The target is a bacterial ferredoxin.

Target sequence: MQVYKGLNYGGSEWTPKFVASIDPEKCIGCGRCVKVCSQGVLGFGYLDDGEEDRMRASIANKDKCIGCRACGMTCVKKAYSFEPKAV

Starting nanobody, numbered sequentially along its chain: QVQLQESGGGLVQAGSSLRLACAATGSSYYIYHMGWYRQAPGKQRGMVAIINILGYTKYADSVKGRFTISRDNAKNTVYLQMNSLKPEDTATYYCHARAFDEETDDYDAYKYWGQGTQVTVSS

Here is the predicted structure of the unmutated complex.
């Protein structure tokens, strides 16, 4: 299966990895990922898990994702998964 | 460690307003979540309003449109503006914060509670 590929400035191929999911059990809701995302992909959702009323990072605008993985790289709890885009 | 200091509670008549404040102190801590919880006698503690460091908010249905949470990140202080108070709003109001210590490598999240401030609304 072919996946979308980009070129860096030097002309080498790279495979963008687009945000796929955020594990709510790992996410602490710190917001670092929302701050780092330049494309406005991420927001917050509310998680009612009984003893803790917590906001968690959520994928609000997936169509804006450019596949840079900055959100995953800043996530200290490693809550993100990524996938290439099929073409 | 984060320490939480609440103020602004009291006794008021129904329909009145109150403004609660909670100042958080503690060096090297990233306080990413603050909020207000309340507990009436015989009831479980429940969320009233929460706000994160980026200004996203969530409210309990029972207070939407009447209460407003806000945060001054420079002072690490959270506020709860309570308008159109009702007798059912009578409770002890607790400030809550979640933080992690940026100086450690483990990034464990810590939860902190204030001592509580009483709000009593008479009919």

All structures and binding effects described here were computed, and none has been checked by experiment.

## Variant 1: L54F+T104Y

The binder's L54, in CDR2, lay against target G31, V34 and F44, while T104 in CDR3 had no stable contact. The swaps were predicted to be tolerated, without a gain, and the starting design remained the incumbent. F54 kept the leucine's partners and reached target K35, but Y104 found no partner.

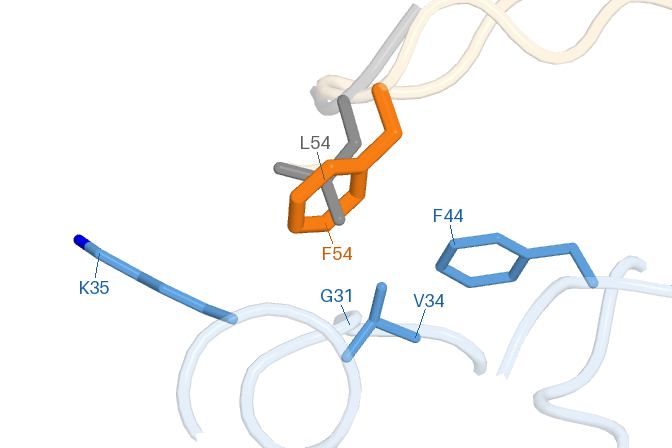
L54F beside target G31, V34, K35 and F44, with the old side chain gray, the new one orange and target residues blue. Dashes in these pictures mark polar contacts in a single prediction; the description keeps to bonds found in a majority of the models.

## Variant 2: Y30F+R98D

In the binder's CDR1, Y30 touched target C30 and hydrogen-bonded to its backbone. R98 in CDR3 rested on target R54, near the like charge of R56. Predicted affinity was lower, and the pair was dropped. F30 lost the hydrogen bond and only grazed the target, while D98 made no lasting contact. These losses may have outweighed any relief of charge repulsion.

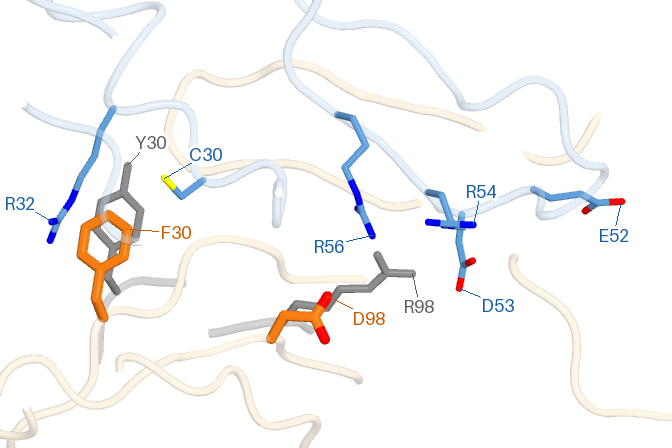
R98D and Y30F with target C30, R32, R54 and R56.

## Variant 3: H96Y

The binder's H96, in CDR3, had no consistent partner on the target. Replacing it left predicted affinity about the same, so the incumbent stayed. The tyrosine also failed to engage, which probably explains why a larger ring added nothing here.

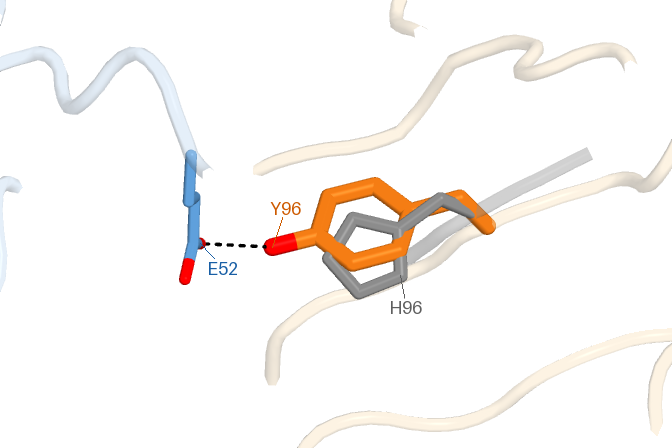
H96Y near target E52.

## Variant 4: Y32F+K58V

The binder's Y32 in CDR1 covered the target loop of I28, G29 and C30, and K58 in CDR2 leaned on target Y46. Together the swaps were expected to help, and this variant became the incumbent. F32 and V58 kept the same partners, while binder H33 and R98 gained contact with target D53, and framework W113 with E52. Less polar side chains may have suited both sites, though this pairing could not apportion the credit.

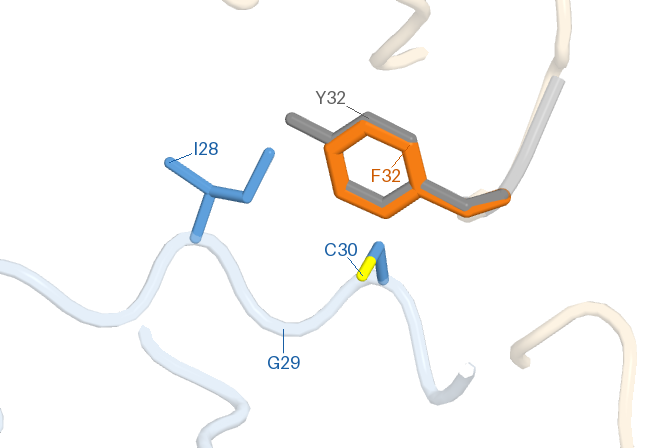
Y32F against target I28, G29 and C30.

## Variant 5: N52T+D108W

N52 in the binder's CDR2 sat against target F44 and M55, and D108 in CDR3 formed a salt bridge with target K77. This combination was predicted to be severely damaging and was discarded. No reliable binding arrangement emerged, leaving the cause uncertain. A branched threonine might have fitted poorly, or the bulky tryptophan might have disturbed CDR3.

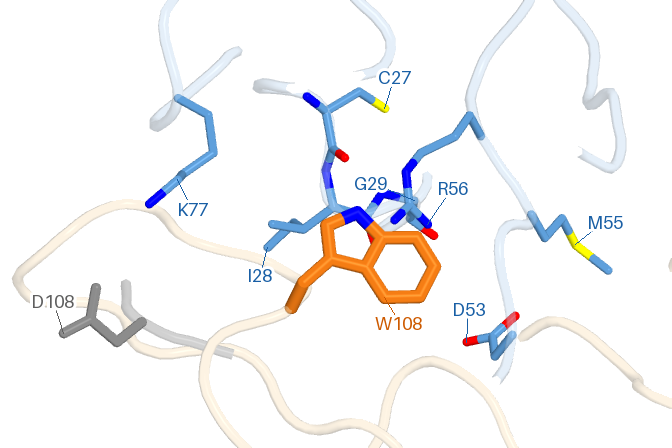
D108W overlaid on the incumbent's pose, with target I28, M55, R56 and K77.

## Variant 6: V58K+R98D

Binder V58 touched target Y46, and binder R98 lay on target D53, close to R56. The swaps were expected to hurt, so neither was kept. K58 still met Y46, but D98 merely brushed target R54, and binder Y37 lost its hydrogen bond to the D53 backbone. An aspartate may have been unwelcome near the acidic D53, although the lysine could also have been responsible.

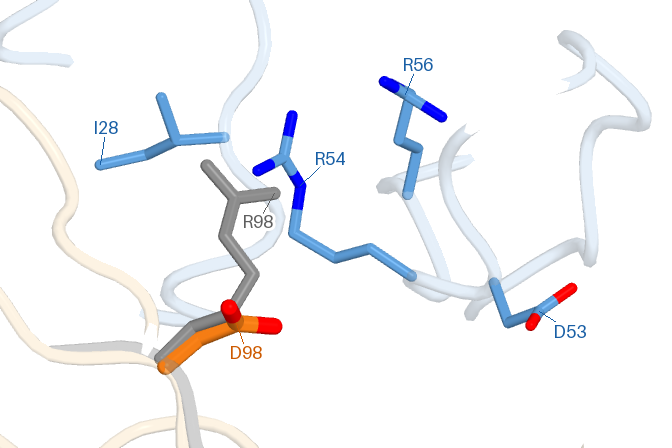
R98D among target I28, D53, R54 and R56.

## Variant 7: F32T+H33R

In CDR1, binder F32 covered target I28 through C30, and its neighbor H33 hydrogen-bonded to target D53. Predicted affinity fell sharply, and the incumbent was retained. The variant could not be placed on the target with confidence. Possibly the long arginine did not fit the histidine's space, or threonine was too polar for the loop.

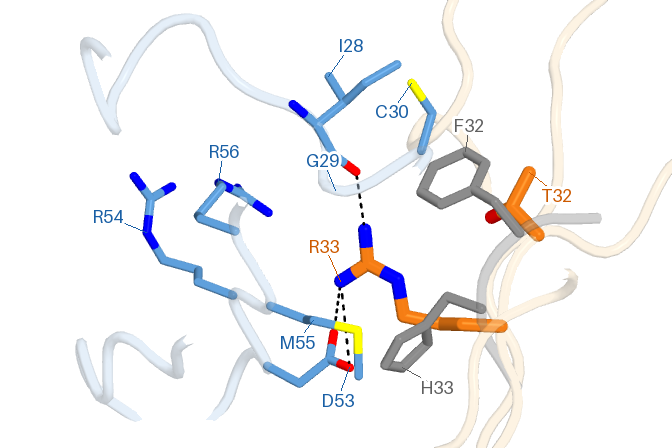
H33R and F32T with target I28, G29, C30 and D53.

## Variant 8: D108G+K111R

The binder's D108 paired with target K77, while K111, also in CDR3, only skimmed target E51 and E52. The changes were predicted to be roughly neutral and were not adopted. G108 gave up the salt bridge, and R111 hydrogen-bonded to the E52 backbone. Either the bridge mattered little or the new contacts, including those of binder H33 with target G29 and M55, compensated.

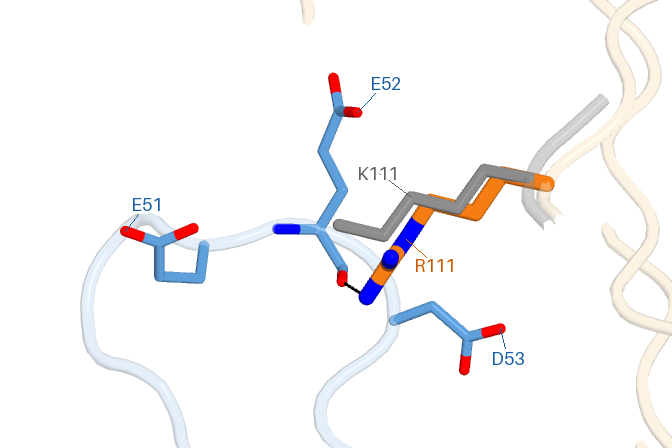
K111R beside target E51, E52 and D53.

## Variant 9: V58L+Y107W

Binder V58 rested on target Y46, and Y107 in CDR3 on target V76. Enlarging both was predicted to be damaging, and the variant was set aside. Each kept its partner, and W107 added a backbone hydrogen bond with target K77. However, binder H33 lost its packing on D53, and binder I50 on Y46, suggesting that the added bulk shifted neighboring contacts.

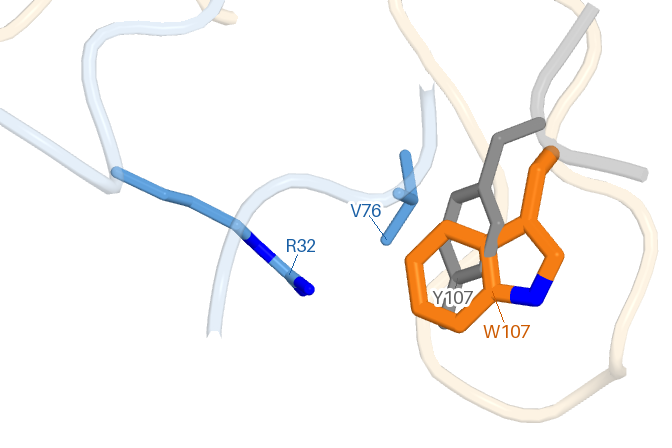
Y107W near target R32 and V76.

## Variant 10: A109I

A109 in the binder's CDR3 touched target I28. Isoleucine was predicted to be tolerated but no better, leaving the incumbent in place. It met the same I28, while binder Y30, H33 and Y37 each lost some contact. Any benefit of a larger hydrophobic group may have been canceled elsewhere.

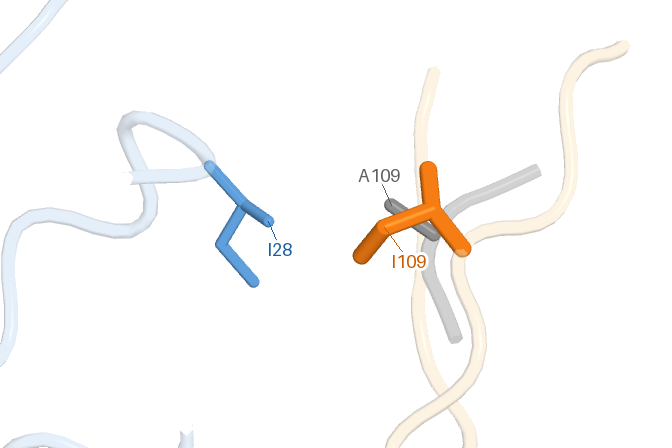
A109I against target I28.

## Variant 11: F100Y

The binder's F100, in CDR3, also lay on target I28. Predicted affinity hardly moved, and the swap was not kept. Y100 preserved that contact and hydrogen-bonded to target R32. Such a bond may bring little net benefit when both partners could otherwise bond to water.

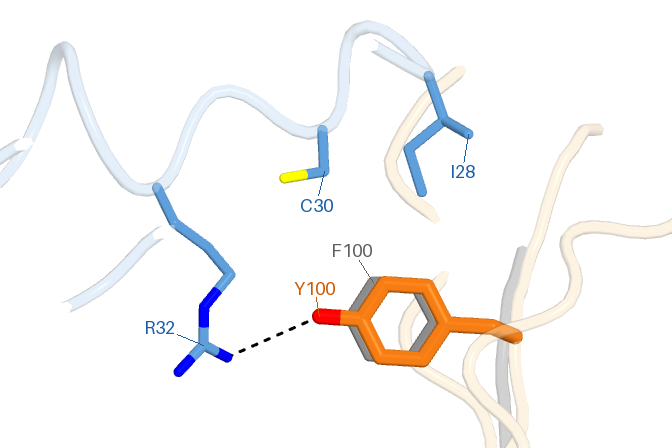
F100Y with target I28, C30 and R32.

## Variant 12: F32V

Binder F32 spanned target I28, G29 and C30. Shrinking it was expected neither to help nor to hurt, and the incumbent kept its phenylalanine. V32 lost I28 but still touched G29 and C30, so an aromatic ring appeared unnecessary for covering this loop.

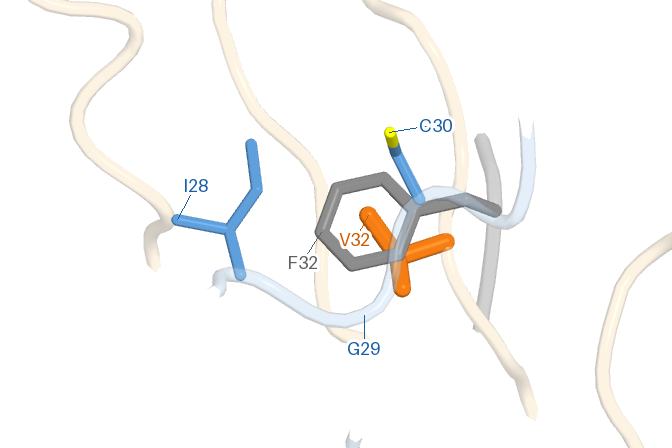
F32V beside target I28, G29 and C30.

## Variant 13: H96Y+R98K

In the incumbent, binder H96 and R98 both touched target D53, with R98 still near target R56. The pair was predicted to be advantageous and became the new incumbent. Y96 hydrogen-bonded to D53, and K98 to the target's I28 backbone, despite remaining close to R56. Binder H33 also gained a hydrogen bond to the G29 backbone. These well-placed polar contacts plausibly drove the gain. H96Y alone had been neutral in the starting design, so the lysine, the changed surroundings or both probably mattered.

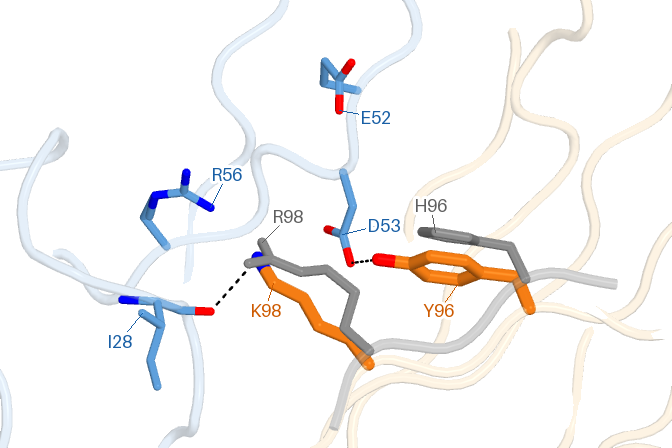
R98K and H96Y with target I28, E52, D53 and R56.

## Variant 14: Y56F

Y56 in the binder's CDR2 lay across target F44 and M55. Removing its hydroxyl was predicted to be tolerated without advantage, so tyrosine stayed. F56 kept both partners, implying that the ring did the work on this hydrophobic patch.

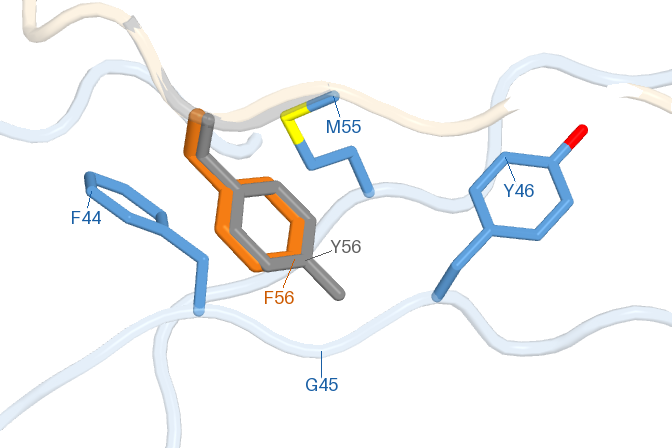
Y56F beside target F44, G45, Y46 and M55.

## Variant 15: V58K

Binder V58, which touched target Y46, was returned to lysine, this time alone. The reversal was expected to hurt greatly and was rejected. K58 kept Y46 and hydrogen-bonded to the target's E52 backbone, but binder H33 lost its hydrogen bonds to G29 and D53. The long, charged side chain may have pulled the interface out of register. This suggested that valine had contributed to the gain in variant 4.

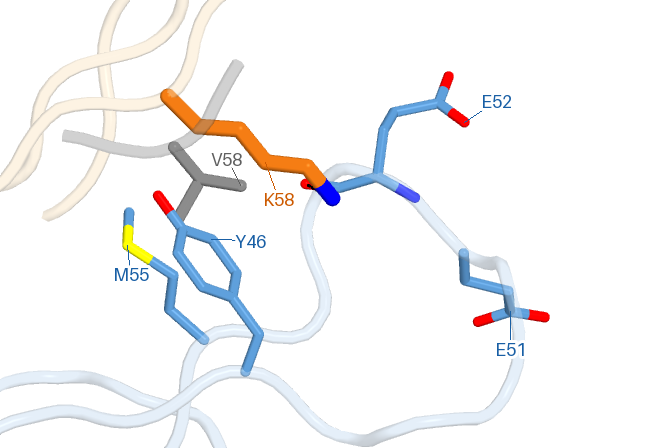
V58K with target Y46, E51, E52 and M55.

## Variant 16: L54F

Binder L54 now contacted target V34 and F44. With phenylalanine, predicted affinity was higher, and the variant became the incumbent. F54 lay on target G31 and F44, while binder R45 gained a salt bridge with target E52 and K111 bonded to that residue's backbone. The flat ring may have settled well over the glycine. The same swap had brought no gain alongside T104Y in variant 1, so its value apparently depended on context.

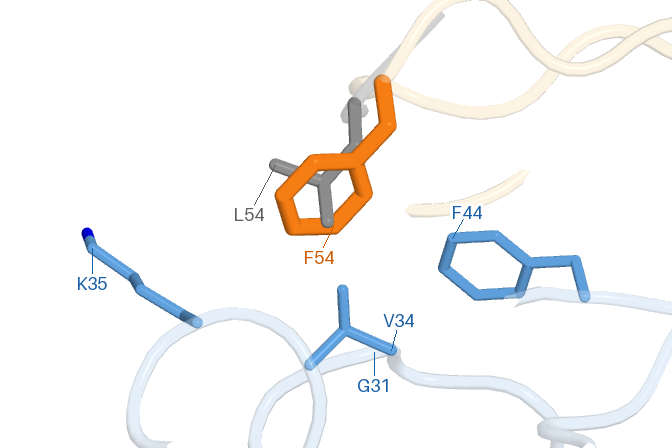
L54F with target G31, V34, K35 and F44.

## What this target wants

The best design combined Y32F+L54F+K58V+H96Y+R98K. Its predicted affinity was far higher than that of the starting nanobody, with moderate confidence in the modeled interface.

Final sequence: QVQLQESGGGLVQAGSSLRLACAATGSSYYIFHMGWYRQAPGKQRGMVAIINIFGYTVYADSVKGRFTISRDNAKNTVYLQMNSLKPEDTATYYCYAKAFDEETDDYDAYKYWGQGTQVTVSS

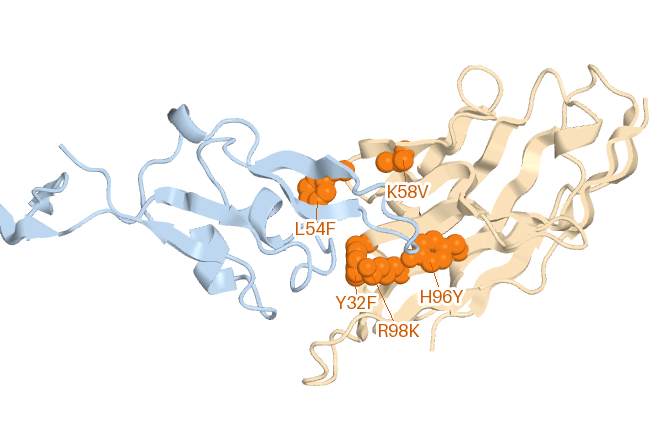
The final complex, with the target pale blue, the binder pale orange and the changed side chains as orange spheres.

The predictions favored a largely hydrophobic CDR2 surface over target G31, F44, Y46 and M55: phenylalanine at binder position 54, an aromatic ring at 56 and a compact valine at 58. On the target's I28 to C30 loop, they favored keeping the binder's hydrogen-bonding Y30, with a nonpolar residue, large or small, at 32. Polar contacts came from binder H33, Y96 and K98, directed at target D53 and the backbone of I28 and G29, while framework Y37, R45 and W113 gathered around target E52.

The clearest thing to avoid was lysine at binder position 58. R98D, N52T+D108W, F32T+H33R and V58L+Y107W were also disfavored, though none of those swaps was tested alone. An extra hydrogen bond at 100 or more bulk at 109 brought no predicted gain, and new contacts generally seemed worthwhile only when the network around H33 survived.